# A minibinder against a bacterial CobQ/CobB/MinD/ParA domain protein

The starting design is a 71-residue minibinder whose first helix lies against a largely helical face of its target, with loops and strands adding contacts alongside. The target is a bacterial CobQ/CobB/MinD/ParA nucleotide binding domain-containing protein. Every structure and binding effect described here is computed, not measured.

Target sequence: MRKILVTNNKGGCGKSTLATNLSAYFANEGNYTALADYDEQRSSLSWLENRPDKFSNILSINGCTDGLKFLPKNVEWLVIDAPARASSKELTYLVNHVDTILVPVMPSPIDMQASSHYISELLSKSKIKNRKTKVALIANRVKENTIIFDELDDYLENYKIPYIATLRETHNYIKSFQKGIGIHEMPPYIAWKDWEQWEPLIEWLDNC

Starting design: MAIRITRRQLLEIILAFDRRGRLHGEPIPEDKARLRTGSEIFLYRLGDSWYYYDYAENAWFVTRDEGLFVL

Co-folded model of the target and the binder:
């Protein structure tokens, strides 16, 4: 079982969007996939409730009420949508239950500076410090012609964790989220550029 | 006859058309259709071929045979 935590302490970074899209991707590839929502806003649970029956099933887990008590052993992919404001204790608990952590960040100087403190706390956890759990960053909601990518690379070299994907700002994520689907389940004429942007992330996850 | 393809294979085909300047930033043309088996689909024409997703099979297909469809 592969276990992925999607986490950031900043609102609007696309945490639930990334978690739901990952879950839809793996389910659509034919994997037994579960999505656990630990976010108090319950955005991932709401997305699962809206998911049309014609799309591949995703096992819904209310992390806030049940934790992982009812997680079947034959699940192949578990995606965890972290609490928006996890305490240090909650974060340590979740980190100890996963093999992979994805951190969506917005690529602005202000958001990068705010995220650096959270990234430092995350890397200080003993399991990540001992390299038992892999961590990667994803730039999210990137506007066309944004030049801060070079600044992002410079910033990330200090943490020695990979920056693996850049996801554009597009209404496709809003539309798919409202419909209970992922971007890989949208028409290709609408979403093919987003499919391309996801390939480095998917390849990185497969190689872990 | 229709051939099953992966989403990655479809993406590579789209990218090949884009690199050749054959998309010109325009949406890929689509038509609503029905398979002779009864399933409703959207057809996407790229070059001389038709591409569609079959929800009953959870897979993409490519064909040149317009006889597989009913409008």
């Amino acid at each position: 079982m592969r276990k992925i935590l999607v986490t950031n302490n900043k609102g609007g970074c696309g945490k639930s969007t990334l978690a739901t899209n990952l879950s839809a991707y793996f389910a659509n590839e034919g994997n037994y996939t579960a999505l656990a929502d630990y976010d108090e806003q319950r955005s991932s649970l709401s997305w699962l409730e809206n998911r049309p029956d014609k799309f591949s099933n995703i096992l819904s887990i209310n992390g806030c009420t049940d934790g992982l008590k009812f997680l079947p052993k034959n699940v192949e992919w578990l995606v965890i949508d972290a609490p928006a404001r996890a305490s240090s204790k909650e974060l340590t608990y979740l980190v100890n239950h996963v093999d992979t952590i994805l951190v969506p960040v917005m690529p602005s100087p202000i958001d990068m500076q705010a995220s650096s403190h959270y990234i430092s706390e995350l890397l200080s956890k003993s399991k990540i410090k001992n390299r038992k759990t892999k961590v990667a960053l994803i730039a999210n909601r990137v506007k066309e012609n944004t030049i801060i990518f070079d600044e992002l690379d410079d910033y990330l070299e200090n943490y020695k964790i990979p920056y693996i994907a850049t996801l554009r700002e597009t209404h496709n994520y809003i539309k798919s989220f409202q419909k209970g689907i992922g971007i890989h389940e949208m028409p290709p004429y609408i979403a093919w550029k987003d499919w391309e942007q996801w390939e480095p992330l998917i390849e990185w996850l497969d190689n872990c | 006859m229709a051939i099953r393809i992966t989403r990655r294979q479809l993406l590579e085909i789209i990218l090949a058309f884009d690199r050749r300047g054959r998309l010109h930033g325009e949406p890929i043309p689509e038509d609503k259709a029905r398979l002779r088996t009864g399933s409703e689909i959207f057809l996407y024409r790229l070059g001389d071929s038709w591409y569609y997703y079959d929800y009953a099979e959870n897979a993409w297909f490519v064909t040149r045979d317009e006889g597989l469809f009913v409008l």

The binder's helix covers target Trp192 and Trp195 and points two arginines at nearby acidic residues. Its first strand and a long loop meet the target's Pro187, Pro188 and Tyr189.

## Round 1: L11F

Binder Leu11, in the helix, rests against target Trp195, Glu196 and Glu199. With L11F, predicted binding gets far worse. No reliable pose emerges, but the ring may be too bulky for the space leucine fills.

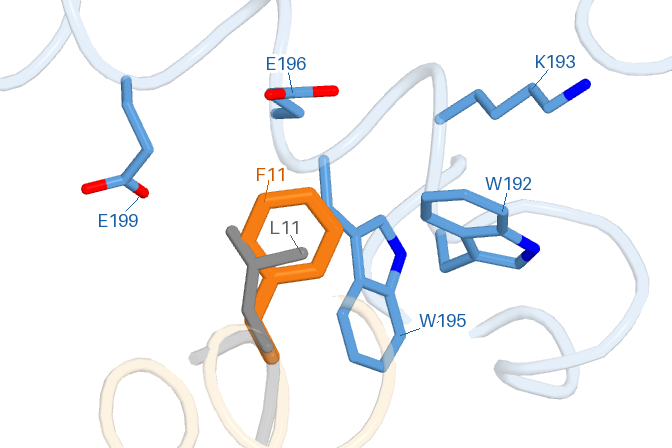
L11F laid onto the earlier pose near target Trp195, Glu196 and Glu199, with the old side chain gray, the new one orange and target residues blue. Throughout, dashed lines are the polar contacts of just the one model drawn; the text follows the consensus of the predictions, so the two can differ.

## Round 2: R8M

Binder Arg8, also in the helix, forms salt bridges with target Glu199 and Asp206. Against the working design, the computed outcome is a large loss. The variant cannot be placed with confidence; a hydrophobic side chain may be ill suited to this acidic patch.

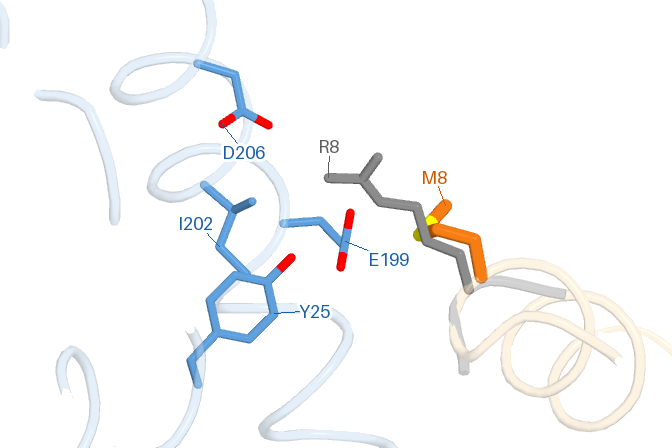
R8M beside target Tyr25, Glu199 and Asp206.

## Round 3: Y55Q

Binder Tyr55 sits in a loop against target Lys54 and Phe55. Following Y55Q, modelled binding is greatly reduced. The pose is uncertain, though glutamine plausibly lacks the broad packing surface of the ring.

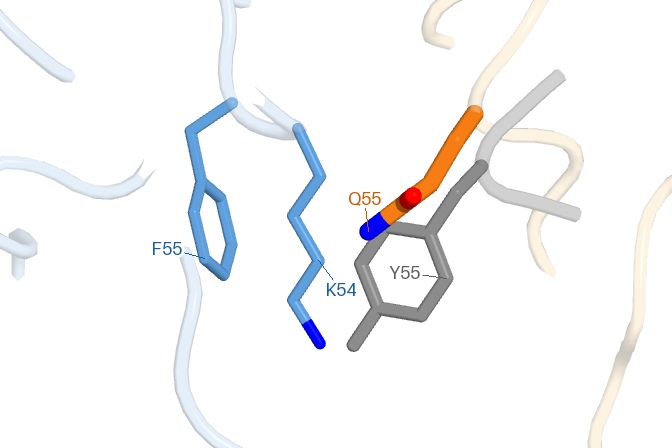
Y55Q beside target Lys54 and Phe55.

## Round 4: R7Y

From the helix, binder Arg7 pairs with target Glu29 and Glu199 and lies against His184 and Trp195. On this prediction, R7Y would make binding much weaker. There is no dependable pose to inspect, but tyrosine cannot supply arginine's positive charge.

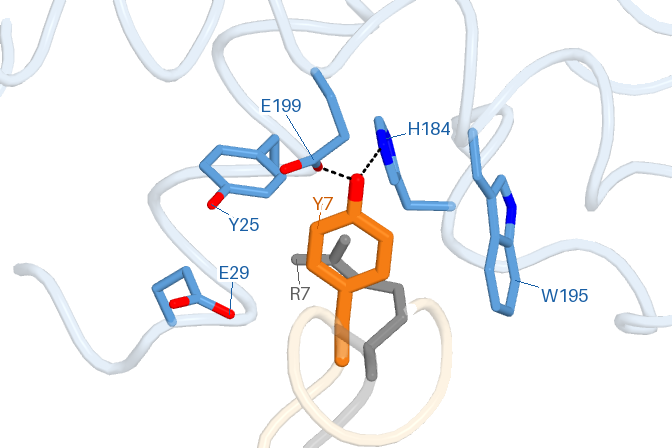
R7Y among target Glu29, His184, Trp195 and Glu199.

## Round 5: Y44F

Binder Tyr44, on the first strand, contacts target Pro187, Pro188 and Tyr189. With Y44F in place, the binder is predicted to outbind the working design by a wide margin, and the change is kept.

Phe44 stays against target Pro188 and Tyr189, a largely nonpolar patch that may favor a ring without a hydroxyl. Elsewhere, binder Ile14, Glu40 and Phe42 gain contacts, while Arg8 loses its bridge to target Asp206.

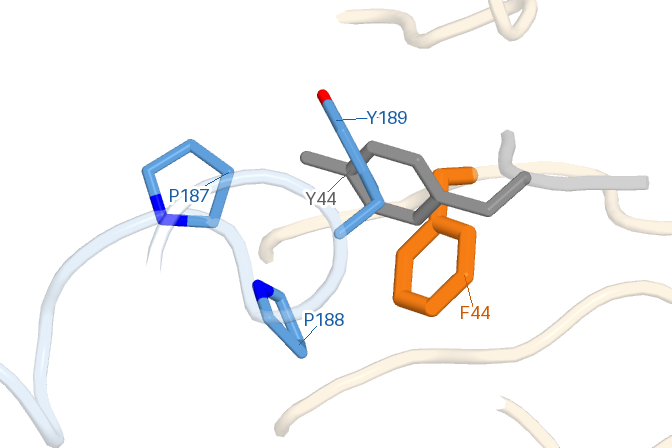
Y44F beside target Pro187, Pro188 and Tyr189.

## Round 6: R7P

Binder Arg7 now pairs with target Glu29, hydrogen bonds to Asn28 and the His184 backbone, and touches Tyr25 and Trp195. When it becomes proline, predicted binding gets far worse. Pro7 reaches only target Trp195. The lost polar network is a likely cause, and proline may also disturb the helix.

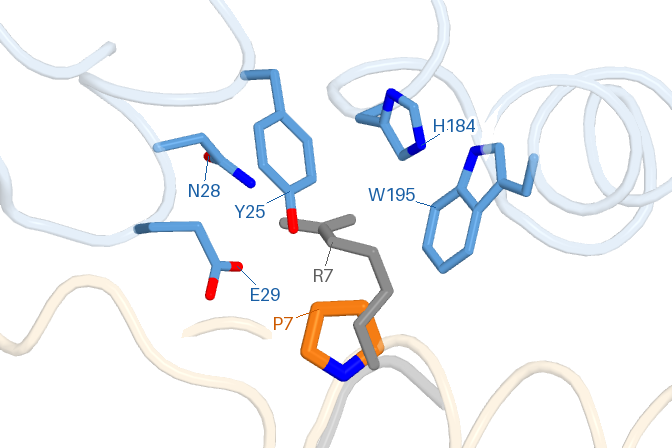
R7P among target Asn28, Glu29, His184 and Trp195.

## Round 7: G25F and Y53F

Binder Gly25, in a loop, has no stable target contact, while Tyr53, on the second strand, hydrogen bonds to target Asn28. The computed outcome for the pair is a gain, and both join the working design.

Binder Phe25 settles against target Tyr189 and Trp192, whereas Phe53 only grazes Asn28. The added aromatic packing may help, but this round cannot separate the two changes.

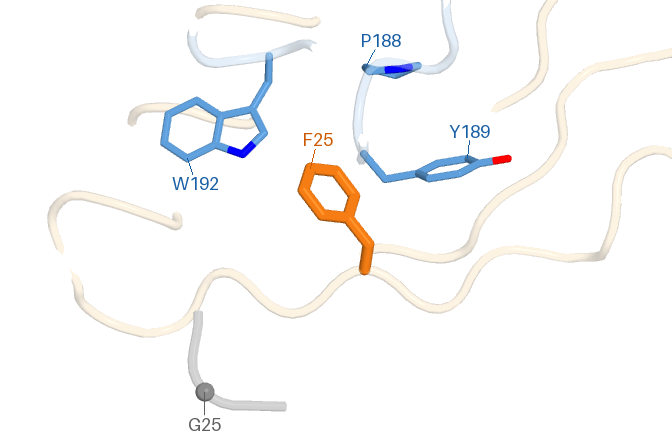
G25F near target Tyr189 and Trp192, with the old binder laid onto the new pose.

## Round 8: L10Y

Binder Leu10, in the helix, leans on target Trp195. Following L10Y, modelled binding is sharply reduced. Tyr10 touches target Pro188 as well as Trp195, while binder Leu11 loses contact with target Glu196. The larger side chain may shift how the helix sits.

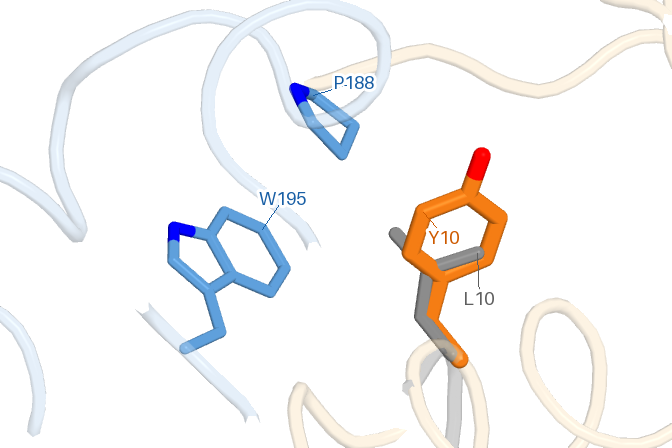
L10Y beside target Pro188 and Trp195.

## Round 9: R8Q

Binder Arg8 again bridges to target Glu199 and Asp206. On this prediction, R8Q would make binding little different, so arginine stays. Gln8 hydrogen bonds to target Tyr25 instead. Taken with R8M, this suggests that another polar contact can stand in for the salt bridges.

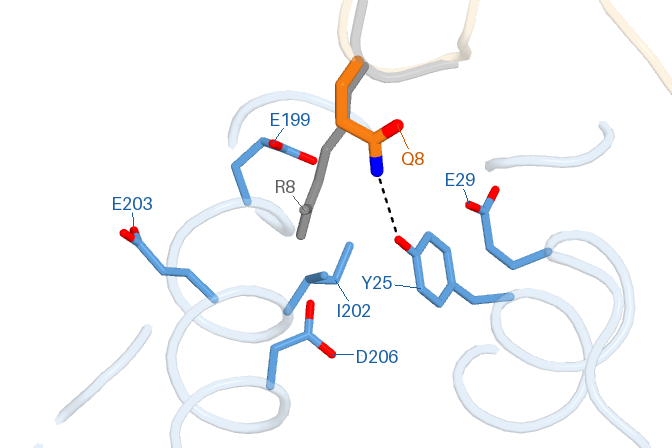
R8Q among target Tyr25, Glu199 and Asp206.

## Round 10: F42L

Binder Phe42, on the first strand, lies against target Pro187. With F42L in place, the binder is expected to outbind the working design, and leucine is carried forward. Leu42 touches the same proline, so the contacts do not explain the gain.

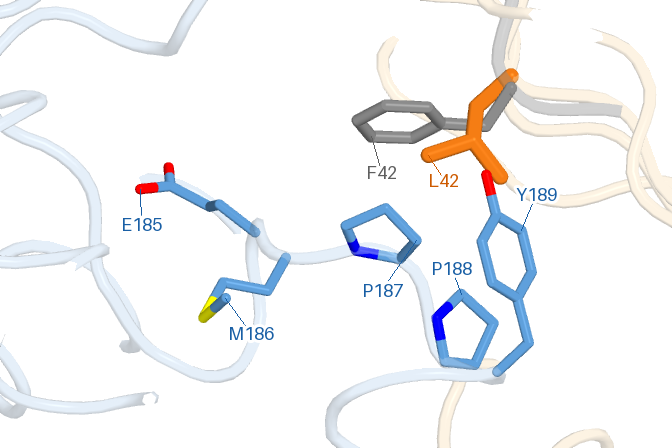
F42L near target Pro187, Pro188 and Tyr189.

## Round 11: L10F and N58D

Binder Leu10 contacts target Trp195, and binder Asn58, on the third strand, hydrogen bonds to target Ser56 and the Asn28 backbone. With both changes, predicted binding gets worse.

Phe10 adds a contact with target Pro188, and Asp58 keeps only the bond to Ser56. Either change could be responsible: the ring may crowd the helix, and aspartate lacks asparagine's hydrogen bond donor.

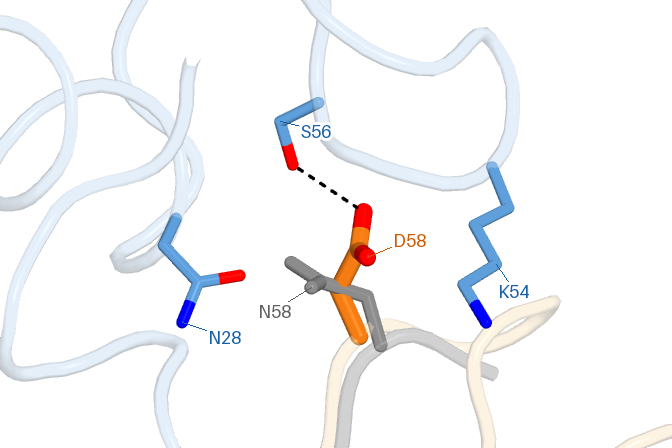
N58D beside target Asn28, Lys54 and Ser56.

## Round 12: E30S and T37D

Binder Glu30 only brushes target Pro187 and Tyr189, and binder Thr37 has no lasting contact. The computed outcome is a wash, and neither change is kept. Neither new residue engages the target, which suggests these loop positions are peripheral.

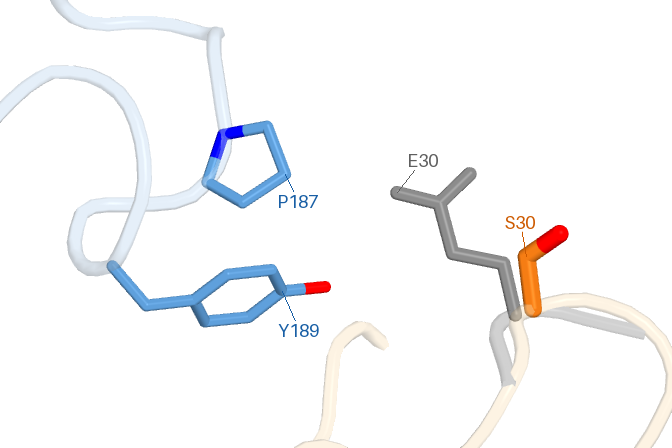
E30S near target Pro187 and Tyr189.

## Round 13: F25E

Binder Phe25 rests on target Tyr189 and Trp192. Following F25E, modelled binding is reduced. The glutamate makes no persistent contact, and new packing by binder Leu10, Leu11 and Ile14 does not make up the difference. This supports a contribution from the ring itself.

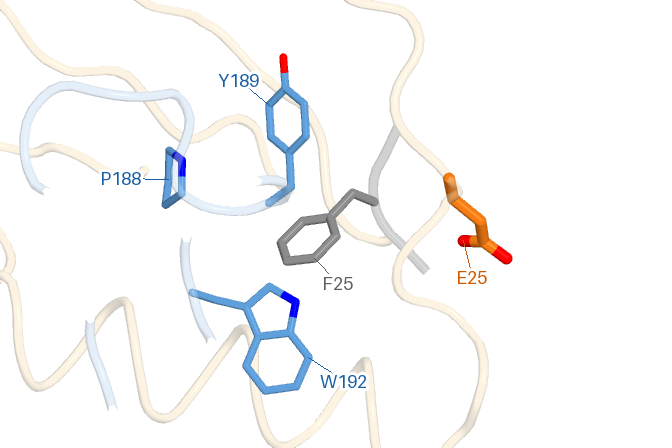
F25E near target Tyr189 and Trp192.

## Round 14: E30P and A56S

In the binder's loops, Glu30 skims target Pro187 and Tyr189, while Ala56 has no regular partner. On this prediction, the pair would leave binding about the same, and the working design stands. Neither replacement holds a target contact, which may explain the indifference, although binder Leu42 now reaches target Tyr189.

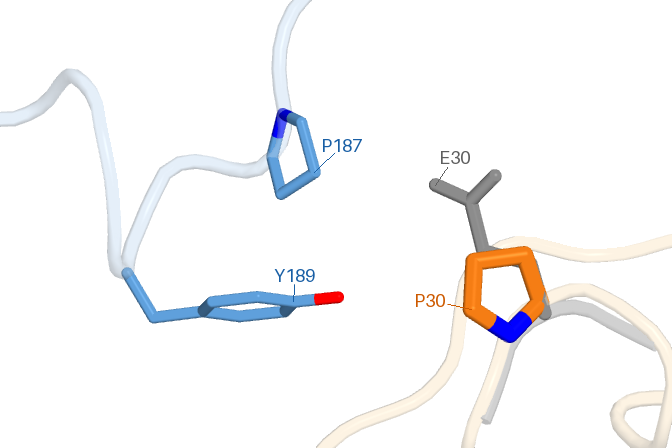
E30P near target Pro187 and Tyr189.

## Round 15: F44Y and F53K

Binder Phe44 sits against target Pro188 and Tyr189, while binder Phe53 now has no stable contact. With both changes in place, the binder is predicted to roughly match the working design, so neither is adopted.

Tyr44 keeps the same partners, Lys53 hydrogen bonds to target Asn28, and binder Arg7 gains a bridge to target Glu199. These additions may offset the cost of the hydroxyl suggested by round 5, but the effects are not isolated.

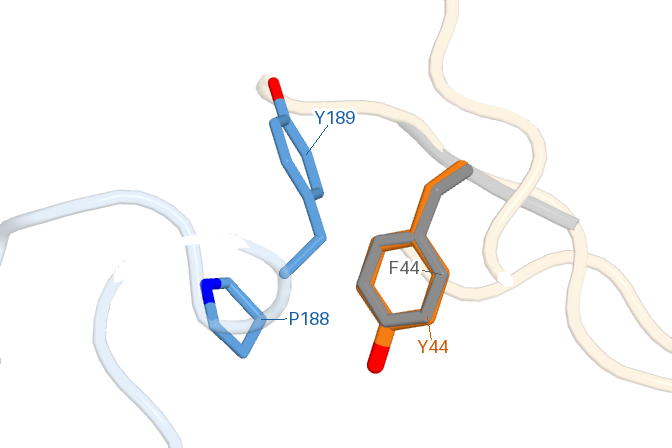
F44Y beside target Pro188 and Tyr189.

## Round 16: I14L

Binder Ile14, in the helix, presses against target Trp192. With I14L, predicted binding stays about where it is, and isoleucine remains. Leu14 only lightly touches target Pro188 and Trp192; new contacts from binder Arg7 and Phe25 may compensate.

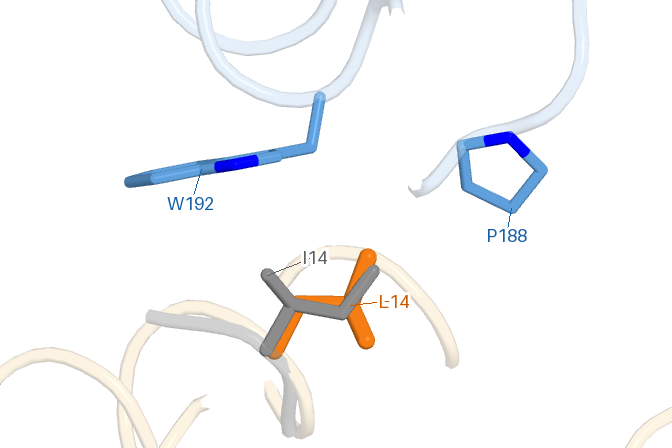
I14L beside target Pro188 and Trp192.

## The final design

The best design overall comes from round 10 and carries G25F, F42L, Y44F and Y53F. Its predicted binding is far better than the starting design's, and its interface is modelled with confidence.

Final sequence: MAIRITRRQLLEIILAFDRRGRLHFEPIPEDKARLRTGSEILLFRLGDSWYYFDYAENAWFVTRDEGLFVL

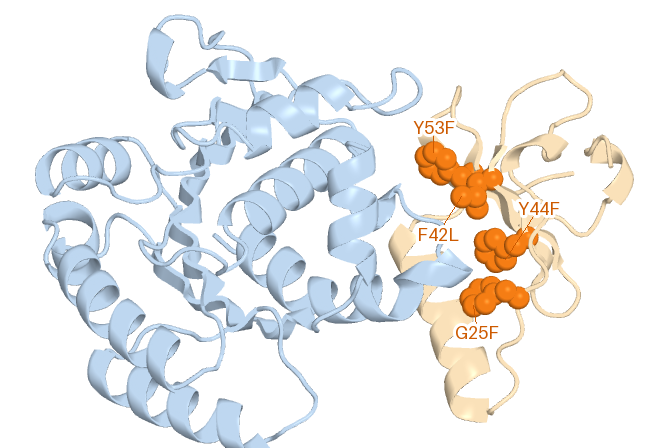
The final complex, with the target pale blue, the binder pale orange and side chains that differ from the start as orange spheres.

## What this target wants from a binder

The predictions favor hydrophobic cover over target Pro187, Pro188, Tyr189, Trp192 and Trp195. On the binder, that means phenylalanine at positions 25 and 44 and leucine at 10, 11 and 42, with isoleucine or leucine at 14. Around this core, they favor arginine at 7 facing target Glu29, arginine or glutamine at 8, and tyrosine at 55 against target Lys54 and Phe55. Binder positions 30, 37 and 56 tolerate the changes tried.

The predictions argue against aromatic rings at binder positions 10 and 11, tyrosine or proline at 7, methionine at 8, glutamate at 25 and glutamine at 55.